The target was a cupin domain-containing protein from Streptomycetaceae.

Target sequence: MSHEPMQMQVLDVHEVEPVEVAPGITRRRLPATPRARGWMYDFAPGAQWPEEDVHEAEERYYVISGEFIDCGHRLGPGSYVVFAPGSTHRPRTETGARMLGISILTR

Starting nanobody (VHH), numbered sequentially along the chain: QLQLVESGGGLVQAGGSLRLSCTASGSSDVMGWFRQGPGKEREFVAYIDGLVGSTYYADSVKGRFTISRDNAKNTLYLQMNSLKSEDTAVYYCAADREGTFWEAEVWGKGTRVTVSS

Co-folded model of the target and the binder:
Amino acid sequence: MSHEPMQMQVLDVHEVEPVEVAPGITRRRLPATPRARGWMYDFAPGAQWPEEDVHEAEERYYVISGEFIDCGHRLGPGSYVVFAPGSTHRPRTETGARMLGISILTR
Amino acid sequence: QLQLVESGGGLVQAGGSLRLSCTASGSSDVMGWFRQGPGKEREFVAYIDGLVGSTYYADSVKGRFTISRDNAKNTLYLQMNSLKSEDTAVYYCAADREGTFWEAEVWGKGTRVTVSS
Repeated sequence: MSHEPMQMQVLDVHEVEPVEVAPGITRRRLPATPRARGWMYDFAPGAQWPEEDVHEAEERYYVISGEFIDCGHRLGPGSYVVFAPGSTHRPRTETGARMLGISILTR
Repeated sequence: QLQLVESGGGLVQAGGSLRLSCTASGSSDVMGWFRQGPGKEREFVAYIDGLVGSTYYADSVKGRFTISRDNAKNTLYLQMNSLKSEDTAVYYCAADREGTFWEAEVWGKGTRVTVSS
């Protein structure tokens, strides 16, 4: 009986089953709304996204642990990154790393 | 790669009902319906996230439209009841494209709904 809009959604991300989406890379999808998507990515040491990734949305990520190398930057914990719509990138890590990502839809 | 095909559009009298379908060539947990009326910009209608079972509706369709999906068939439905002339539009299905880093949306070609008075 859900006749009212949900005002708050709660997910313990640690209870979400991680899915391997590329060699050494797993993710946990977070709840989506019509305006935004979210996920948590884990990269094993030496992992790199397999090809240049192009997105139409504004995308952001926050480095939770480890270090990402992306677009010529070395990004340690606490790094907050913003990609404008249409940006490309191909993140990798030497040491292993985890990030929380958000995509903001512009449609 | 992911392809979406809408069906079920047509001509219907005001106050009537119509059920739209969208068959996807692969799975996606996040799908929705949008529409574009004559001379208007495309607008959000309804959305579903299979991870937490959330559904969202535009204010203009709340209580009249119901979104649902059949995961086994990769098919999204929109049950439209109590139709009004302002519901006249081309209705588009959208889904998240799997296999990309930031997941992009894929759109169908649309199905036309005309509500006559």

All structures and shifts in binding were computational predictions, not measurements.

The first mutant, with serine in place of the binder's Tyr47, phenylalanine in place of Trp102 and serine in place of Ala104, was predicted to bind more tightly. Phe102 gave up tryptophan's hydrogen bonds but still lay against the target's Trp39, Glu59 and Tyr61, and added Tyr41 and Met99, largely hydrophobic surroundings that may suit a phenyl ring. Ser47 lost nearly all of tyrosine's contacts, and position 104 still made no lasting contact. No single change could be credited, and all three entered the running best.

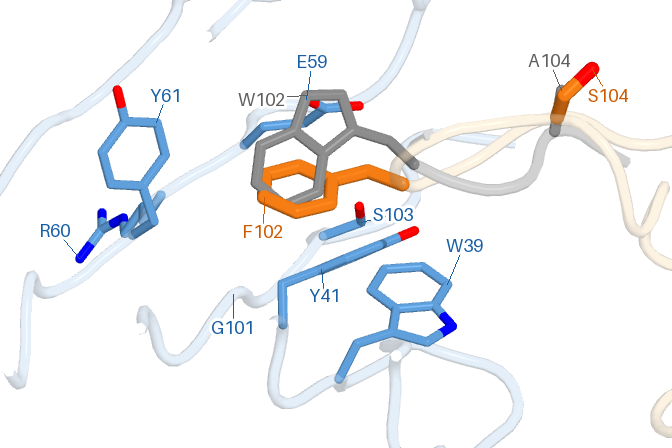
Phenylalanine in place of Trp102 and serine in place of Ala104 (old side chains gray, new orange), with target residues including Trp39, Tyr41 and Tyr61 in blue. These views use one predicted model apiece and draw its polar contacts as dashes; some don't hold up in repeat predictions, and the text doesn't count them.

Isoleucine in place of Leu51, tyrosine in place of Phe102 and tyrosine in place of Glu105 were together predicted to weaken binding greatly. No reliable binding geometry emerged. Glu105 had formed salt bridges with the target's Arg37 and Arg107, which a neutral tyrosine could not reproduce, although its share of the loss was not isolated.

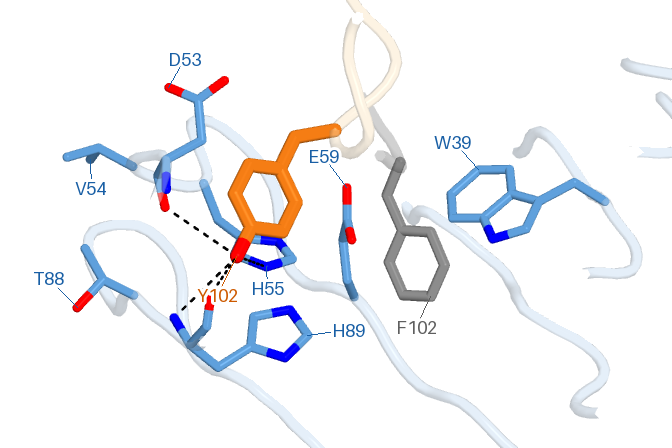
Tyrosine in place of Phe102, with target Trp39, His55, Glu59 and His89.

With tryptophan in place of Asp96, the nanobody was predicted to bind far more weakly. Asp96 had formed a salt bridge with the target's Arg37. Lost charge and added bulk were plausible causes, but the modelled complex was too uncertain to separate them.

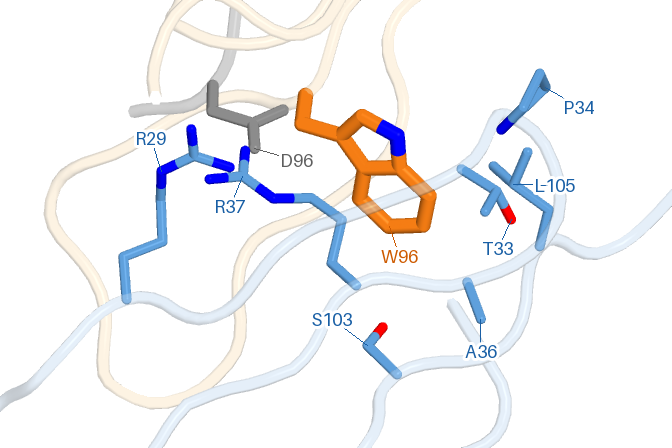
Tryptophan in place of Asp96, with target Arg29, Pro34 and Arg37.

A mutant combining isoleucine in place of Val52, phenylalanine in place of Tyr56 and tyrosine in place of Phe102 was predicted to bind much more weakly. It could not be placed reliably on the target. It lacked the Tyr56 hydroxyl that had hydrogen-bonded to target Gln9, and it shared Tyr102 with the second mutant, casting suspicion on that residue.

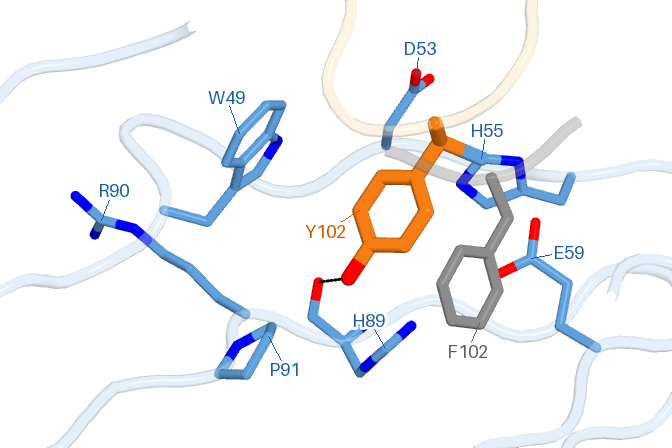
Tyrosine in place of Phe102, with target Asp53, His55, Glu59 and His89.

Tryptophan in place of both Val30 and Asp49, with leucine in place of Ser54, was predicted to weaken binding sharply. Val30 and Asp49 had rested against target Ala32, with Asp49 hydrogen-bonding to its backbone, while Ser54 had bonded to target Gln9. Two indoles may have crowded this loop, though there was no dependable structure to show it.

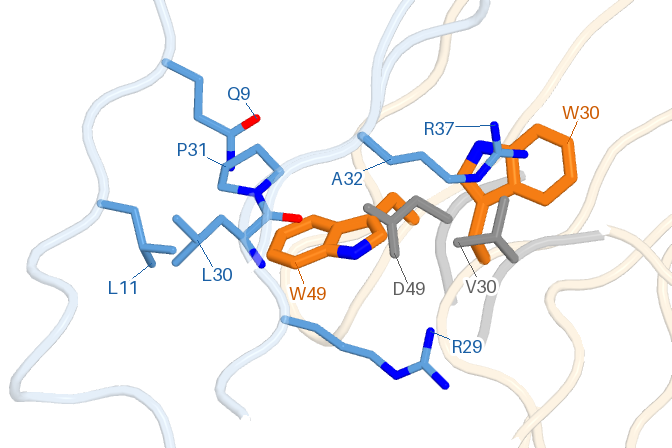
Tryptophan in place of Asp49 and Val30, with target Arg29, Pro31 and Ala32.

The nanobody was predicted to bind more weakly with tyrosine in place of Val30, glutamate in place of Asp96 and valine in place of Thr100. Tyr30 gained contacts with target Thr33 and Arg37, and Val100 kept the backbone hydrogen bond to target Arg27. The longer Glu96, however, paired with the target's Arg29 instead of Arg37, a switch that may have outweighed the gains.

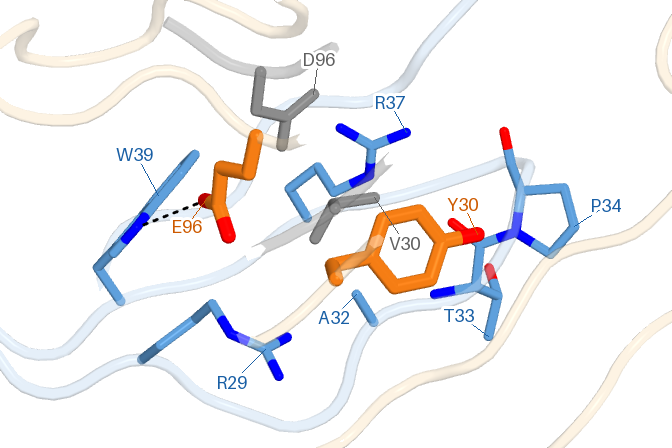
Tyrosine in place of Val30 and glutamate in place of Asp96, with target Arg29, Thr33 and Arg37.

Tyrosine in place of Ser47, leucine in place of Phe101 and phenylalanine in place of Glu103 were jointly predicted to strengthen binding. The restored Tyr47 again covered target Thr33, Pro34 and Arg37 and hydrogen-bonded to the arginine. Leu101 touched less of the target than phenylalanine had, but retained Tyr41, Trp49, Asp53 and Pro91. Where Glu103 had met only target Leu105, Phe103 also lay against Arg37 and bonded through its backbone to Glu59. The binder's Arg97, Ser104 and Glu105 additionally engaged target Glu56. Any of these gains could have contributed, and the mutant became the running best.

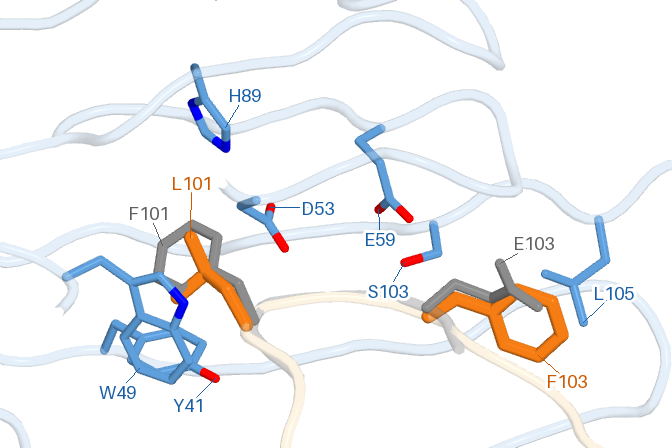
Leucine in place of Phe101 and phenylalanine in place of Glu103, with target Tyr41, Trp49, Glu59 and Leu105.

Carrying aspartate in place of Leu51, tryptophan in place of Glu98 and glutamate in place of Ser104, the next mutant was predicted to bind far more weakly. Trp98 lay against target Arg29 but forfeited glutamate's salt bridges to Arg27 and Arg29, and Asp51 only grazed Arg29, where leucine had packed. Glu104 lost serine's hydrogen bond to target Glu56, and the binder's Arg97 also let go of that residue, perhaps because the new acid repelled it.

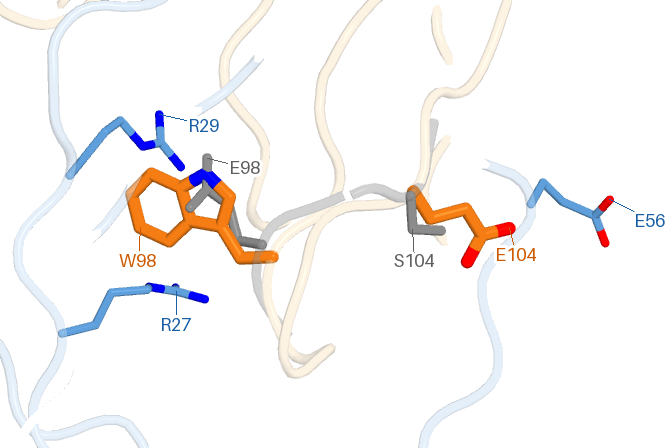
Tryptophan in place of Glu98 and glutamate in place of Ser104, with target Arg27, Arg29 and Glu56.

Valine in place of Leu101 was predicted to weaken binding greatly. The nanobody shifted, with Val101 leaving the target's Asp53 and Pro91 for Val21, Ala22 and Pro50, and binder Phe102 parting from target Trp39. The shorter, beta-branched side chain probably could not fill leucine's site without displacing the loop.

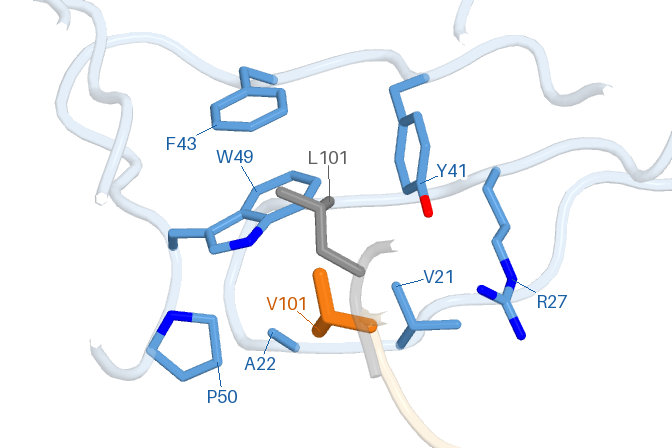
Valine in place of Leu101, with target Val21, Tyr41, Trp49 and Pro50.

With tyrosine in place of each of Ser54, Glu98 and Leu101, the nanobody was predicted to bind much more weakly. Its position on the target was left unresolved. Removing the Glu98 salt bridges to target Arg27 and Arg29 may have mattered, as may putting a hydroxyl into leucine's largely hydrophobic site.

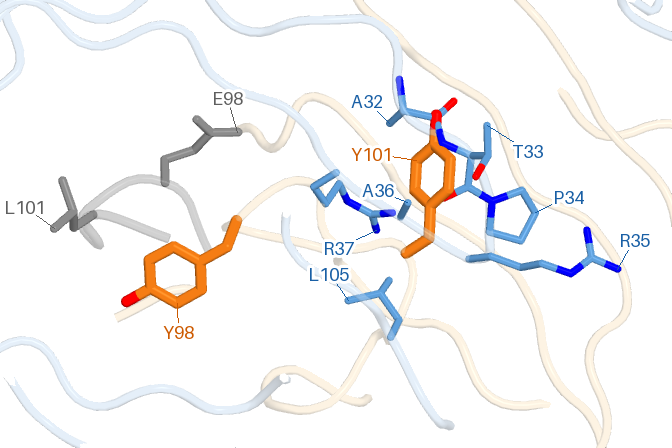
Tyrosine in place of Leu101 and Glu98, overlaid on the earlier design's pose, with target Pro34, Arg37 and Leu105.

Histidine in place of Asp29, isoleucine in place of Thr55 and tyrosine in place of Ser104 were predicted to weaken binding severely. The binder's Asp29 had paired with target Arg29, and Ser104 with target Glu56, whereas Thr55 had no consistent partner. Losing those polar links was a possible cause, but the new contacts could not be established.

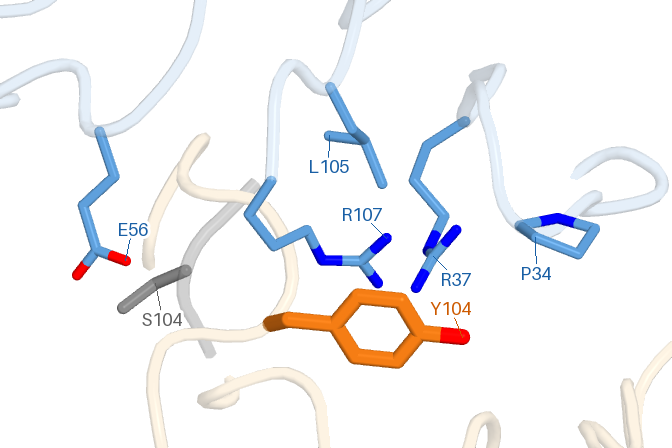
Tyrosine in place of Ser104, overlaid on the earlier design's pose, with target Arg37, Glu56 and Arg107.

A mutant with methionine in place of Thr100 was predicted to bind more weakly. The backbone hydrogen bond to target Arg27 survived, and the longer side chain found no partner. Small gains and losses elsewhere did not explain the result.

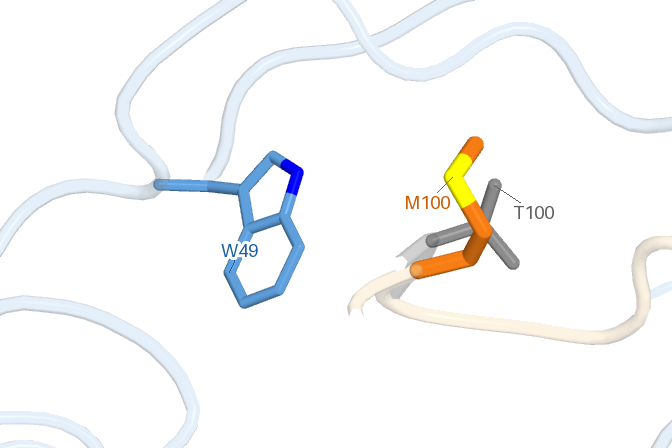
Methionine in place of Thr100, with target Trp49.

Tyrosine in place of Phe102, made alone, was predicted to weaken binding greatly. Phenylalanine had nestled among the target's Trp39, Glu59, His89 and Met99, and one added hydroxyl left no credible complex. The site may lack room or a suitably placed partner for that group, which could also account for the earlier Tyr102 mutants. Size alone seemed insufficient, since tryptophan had fitted in the starting design.

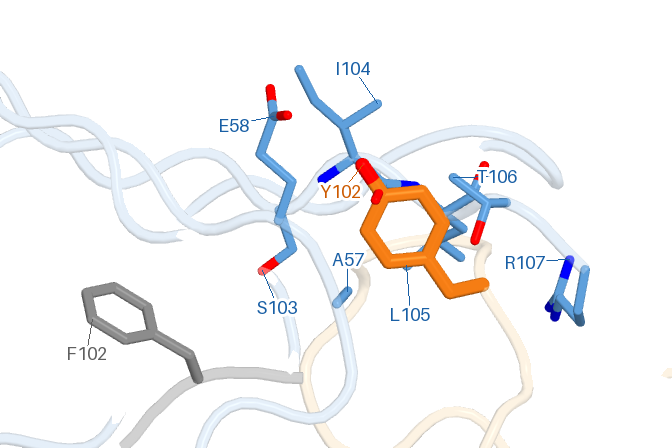
Tyrosine in place of Phe102, overlaid on the earlier design's pose, with target Ala57, Ser103 and Leu105.

With tyrosine in place of Val52, the nanobody was predicted to bind more tightly. Valine had only brushed target Gln9 and Pro31, whereas tyrosine reached Leu11, Arg29, Leu30 and Pro31 and hydrogen-bonded to the Arg29 backbone. Filling this underused surface apparently outweighed the loss of binder Ser54's hydrogen bond to target Gln9. Tyr52 joined the running best.

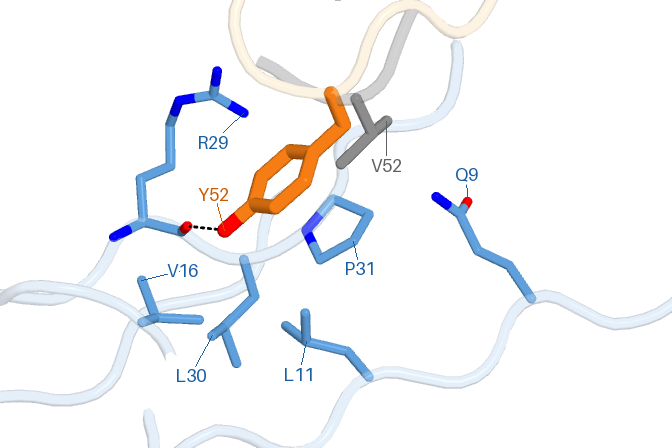
Tyrosine in place of Val52, with target Leu11, Arg29, Leu30 and Pro31.

Tyrosine in place of Phe103 was predicted to weaken binding. The ring kept the target's Arg37 and Leu105 and added Glu56, Ala57 and Ser103, but its backbone hydrogen bond moved from target Glu59 to Ser103. That rearrangement, or the cost of burying a hydroxyl, may have exceeded the benefit of broader packing.

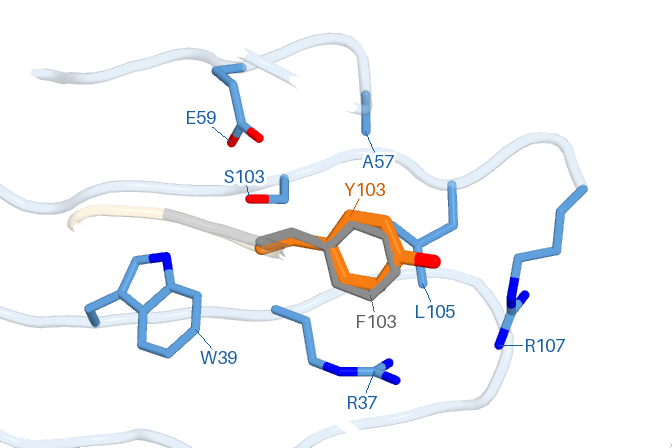
Tyrosine in place of Phe103, with target Arg37, Glu59, Ser103 and Leu105.

A mutant bearing phenylalanine in place of Tyr52, arginine in place of Asp96 and asparagine in place of Phe103 was predicted to bind far more weakly. No trustworthy arrangement was found, and each change offered an explanation. Phe52 lacked the hydrogen-bonding hydroxyl, Arg96 put a like charge where aspartate had paired with target Arg37, and Asn103 had no ring to lay against target Leu105.

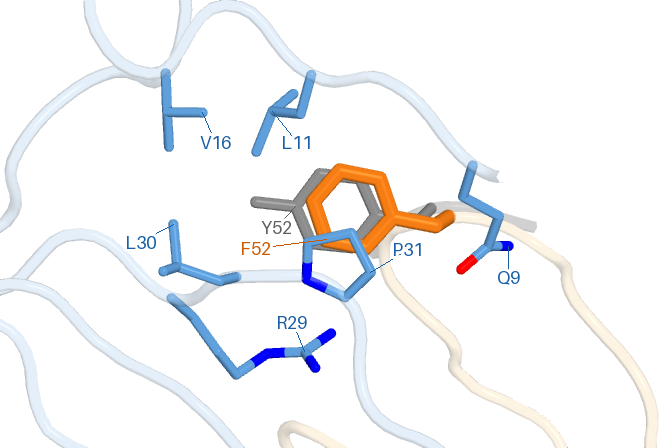
Phenylalanine in place of Tyr52, with target Leu11, Arg29 and Pro31.

Glutamate in place of Leu51 was predicted to leave binding essentially unchanged. Packing against target Arg29 gave way to a salt bridge with the same residue, apparently an even trade. The running best kept leucine.

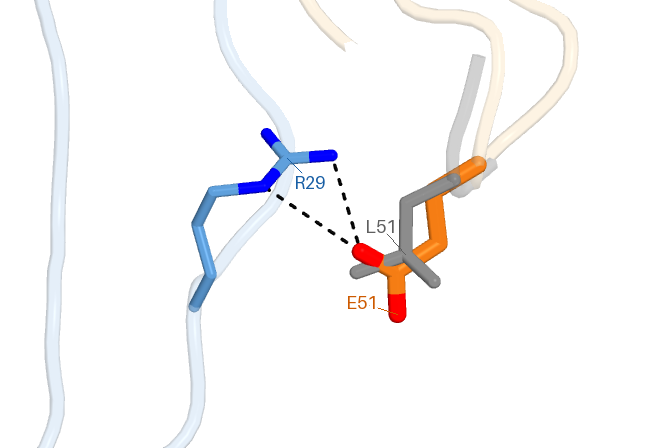
Glutamate in place of Leu51, with target Arg29.

Tyrosine in place of Phe102, now alongside Tyr52, was predicted to weaken binding sharply. Phenylalanine had contacted target Trp39, Glu59, Tyr61, His89 and Met99, while the mutant again had no well-defined placement. The added packing at position 52 evidently could not compensate.

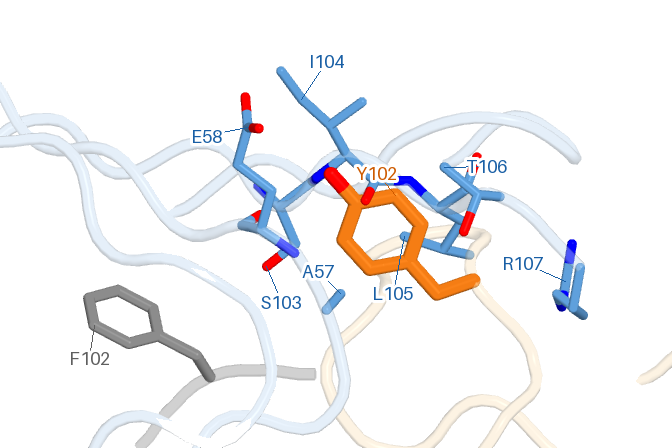
Tyrosine in place of Phe102, overlaid on the earlier design's pose, with target Glu58, Leu105 and Arg107.

The overall best was the mutant that introduced Tyr52, predicted to bind far more tightly than the starting nanobody through a confidently modelled interface. It differed from the start by Tyr52, Leu101, Phe102, Phe103 and Ser104.

Final sequence: QLQLVESGGGLVQAGGSLRLSCTASGSSDVMGWFRQGPGKEREFVAYIDGLYGSTYYADSVKGRFTISRDNAKNTLYLQMNSLKSEDTAVYYCAADREGTLFFSEVWGKGTRVTVSS

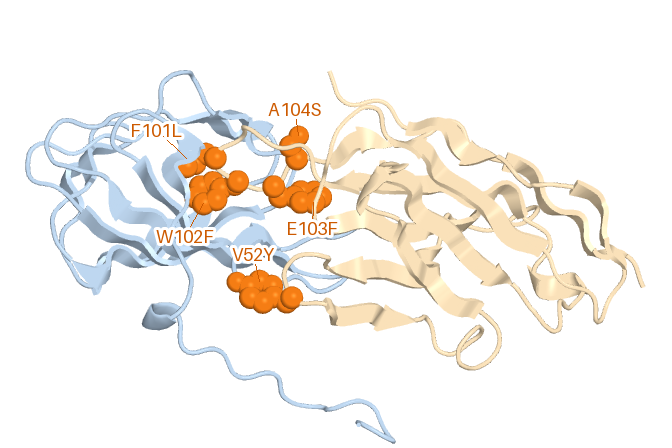
The whole final complex, with the target pale blue, the binder pale orange and side chains differing from the start as orange spheres.

The predictions favored a hydrophobic run at binder positions 101 to 103: leucine against the target's Tyr41, Trp49 and Pro91, phenylalanine among its Trp39, Tyr61, His89 and Met99, and another phenylalanine against its Arg37 and Leu105. They also favored tyrosines that could both pack and hydrogen-bond, at binder position 52 along target Arg29 to Pro31 and, less certainly, at position 47 over target Thr33, Pro34 and Arg37. Around this core, the preferred design kept the acidic Asp96, Glu98 and Glu105 opposite target Arg37, Arg27 and Arg107, with its Arg97 and Ser104 holding target Glu56. Binder position 51 accepted leucine or glutamate.

The predictions disfavored tyrosine at binder position 102 most consistently, and also valine at 101, tryptophan at 96 and, less severely, tyrosine at 103 and methionine at 100. Swapping an arginine-paired acid for an aromatic residue at binder positions 29, 98 or 105 also accompanied large predicted losses, although those changes were tested only in combination.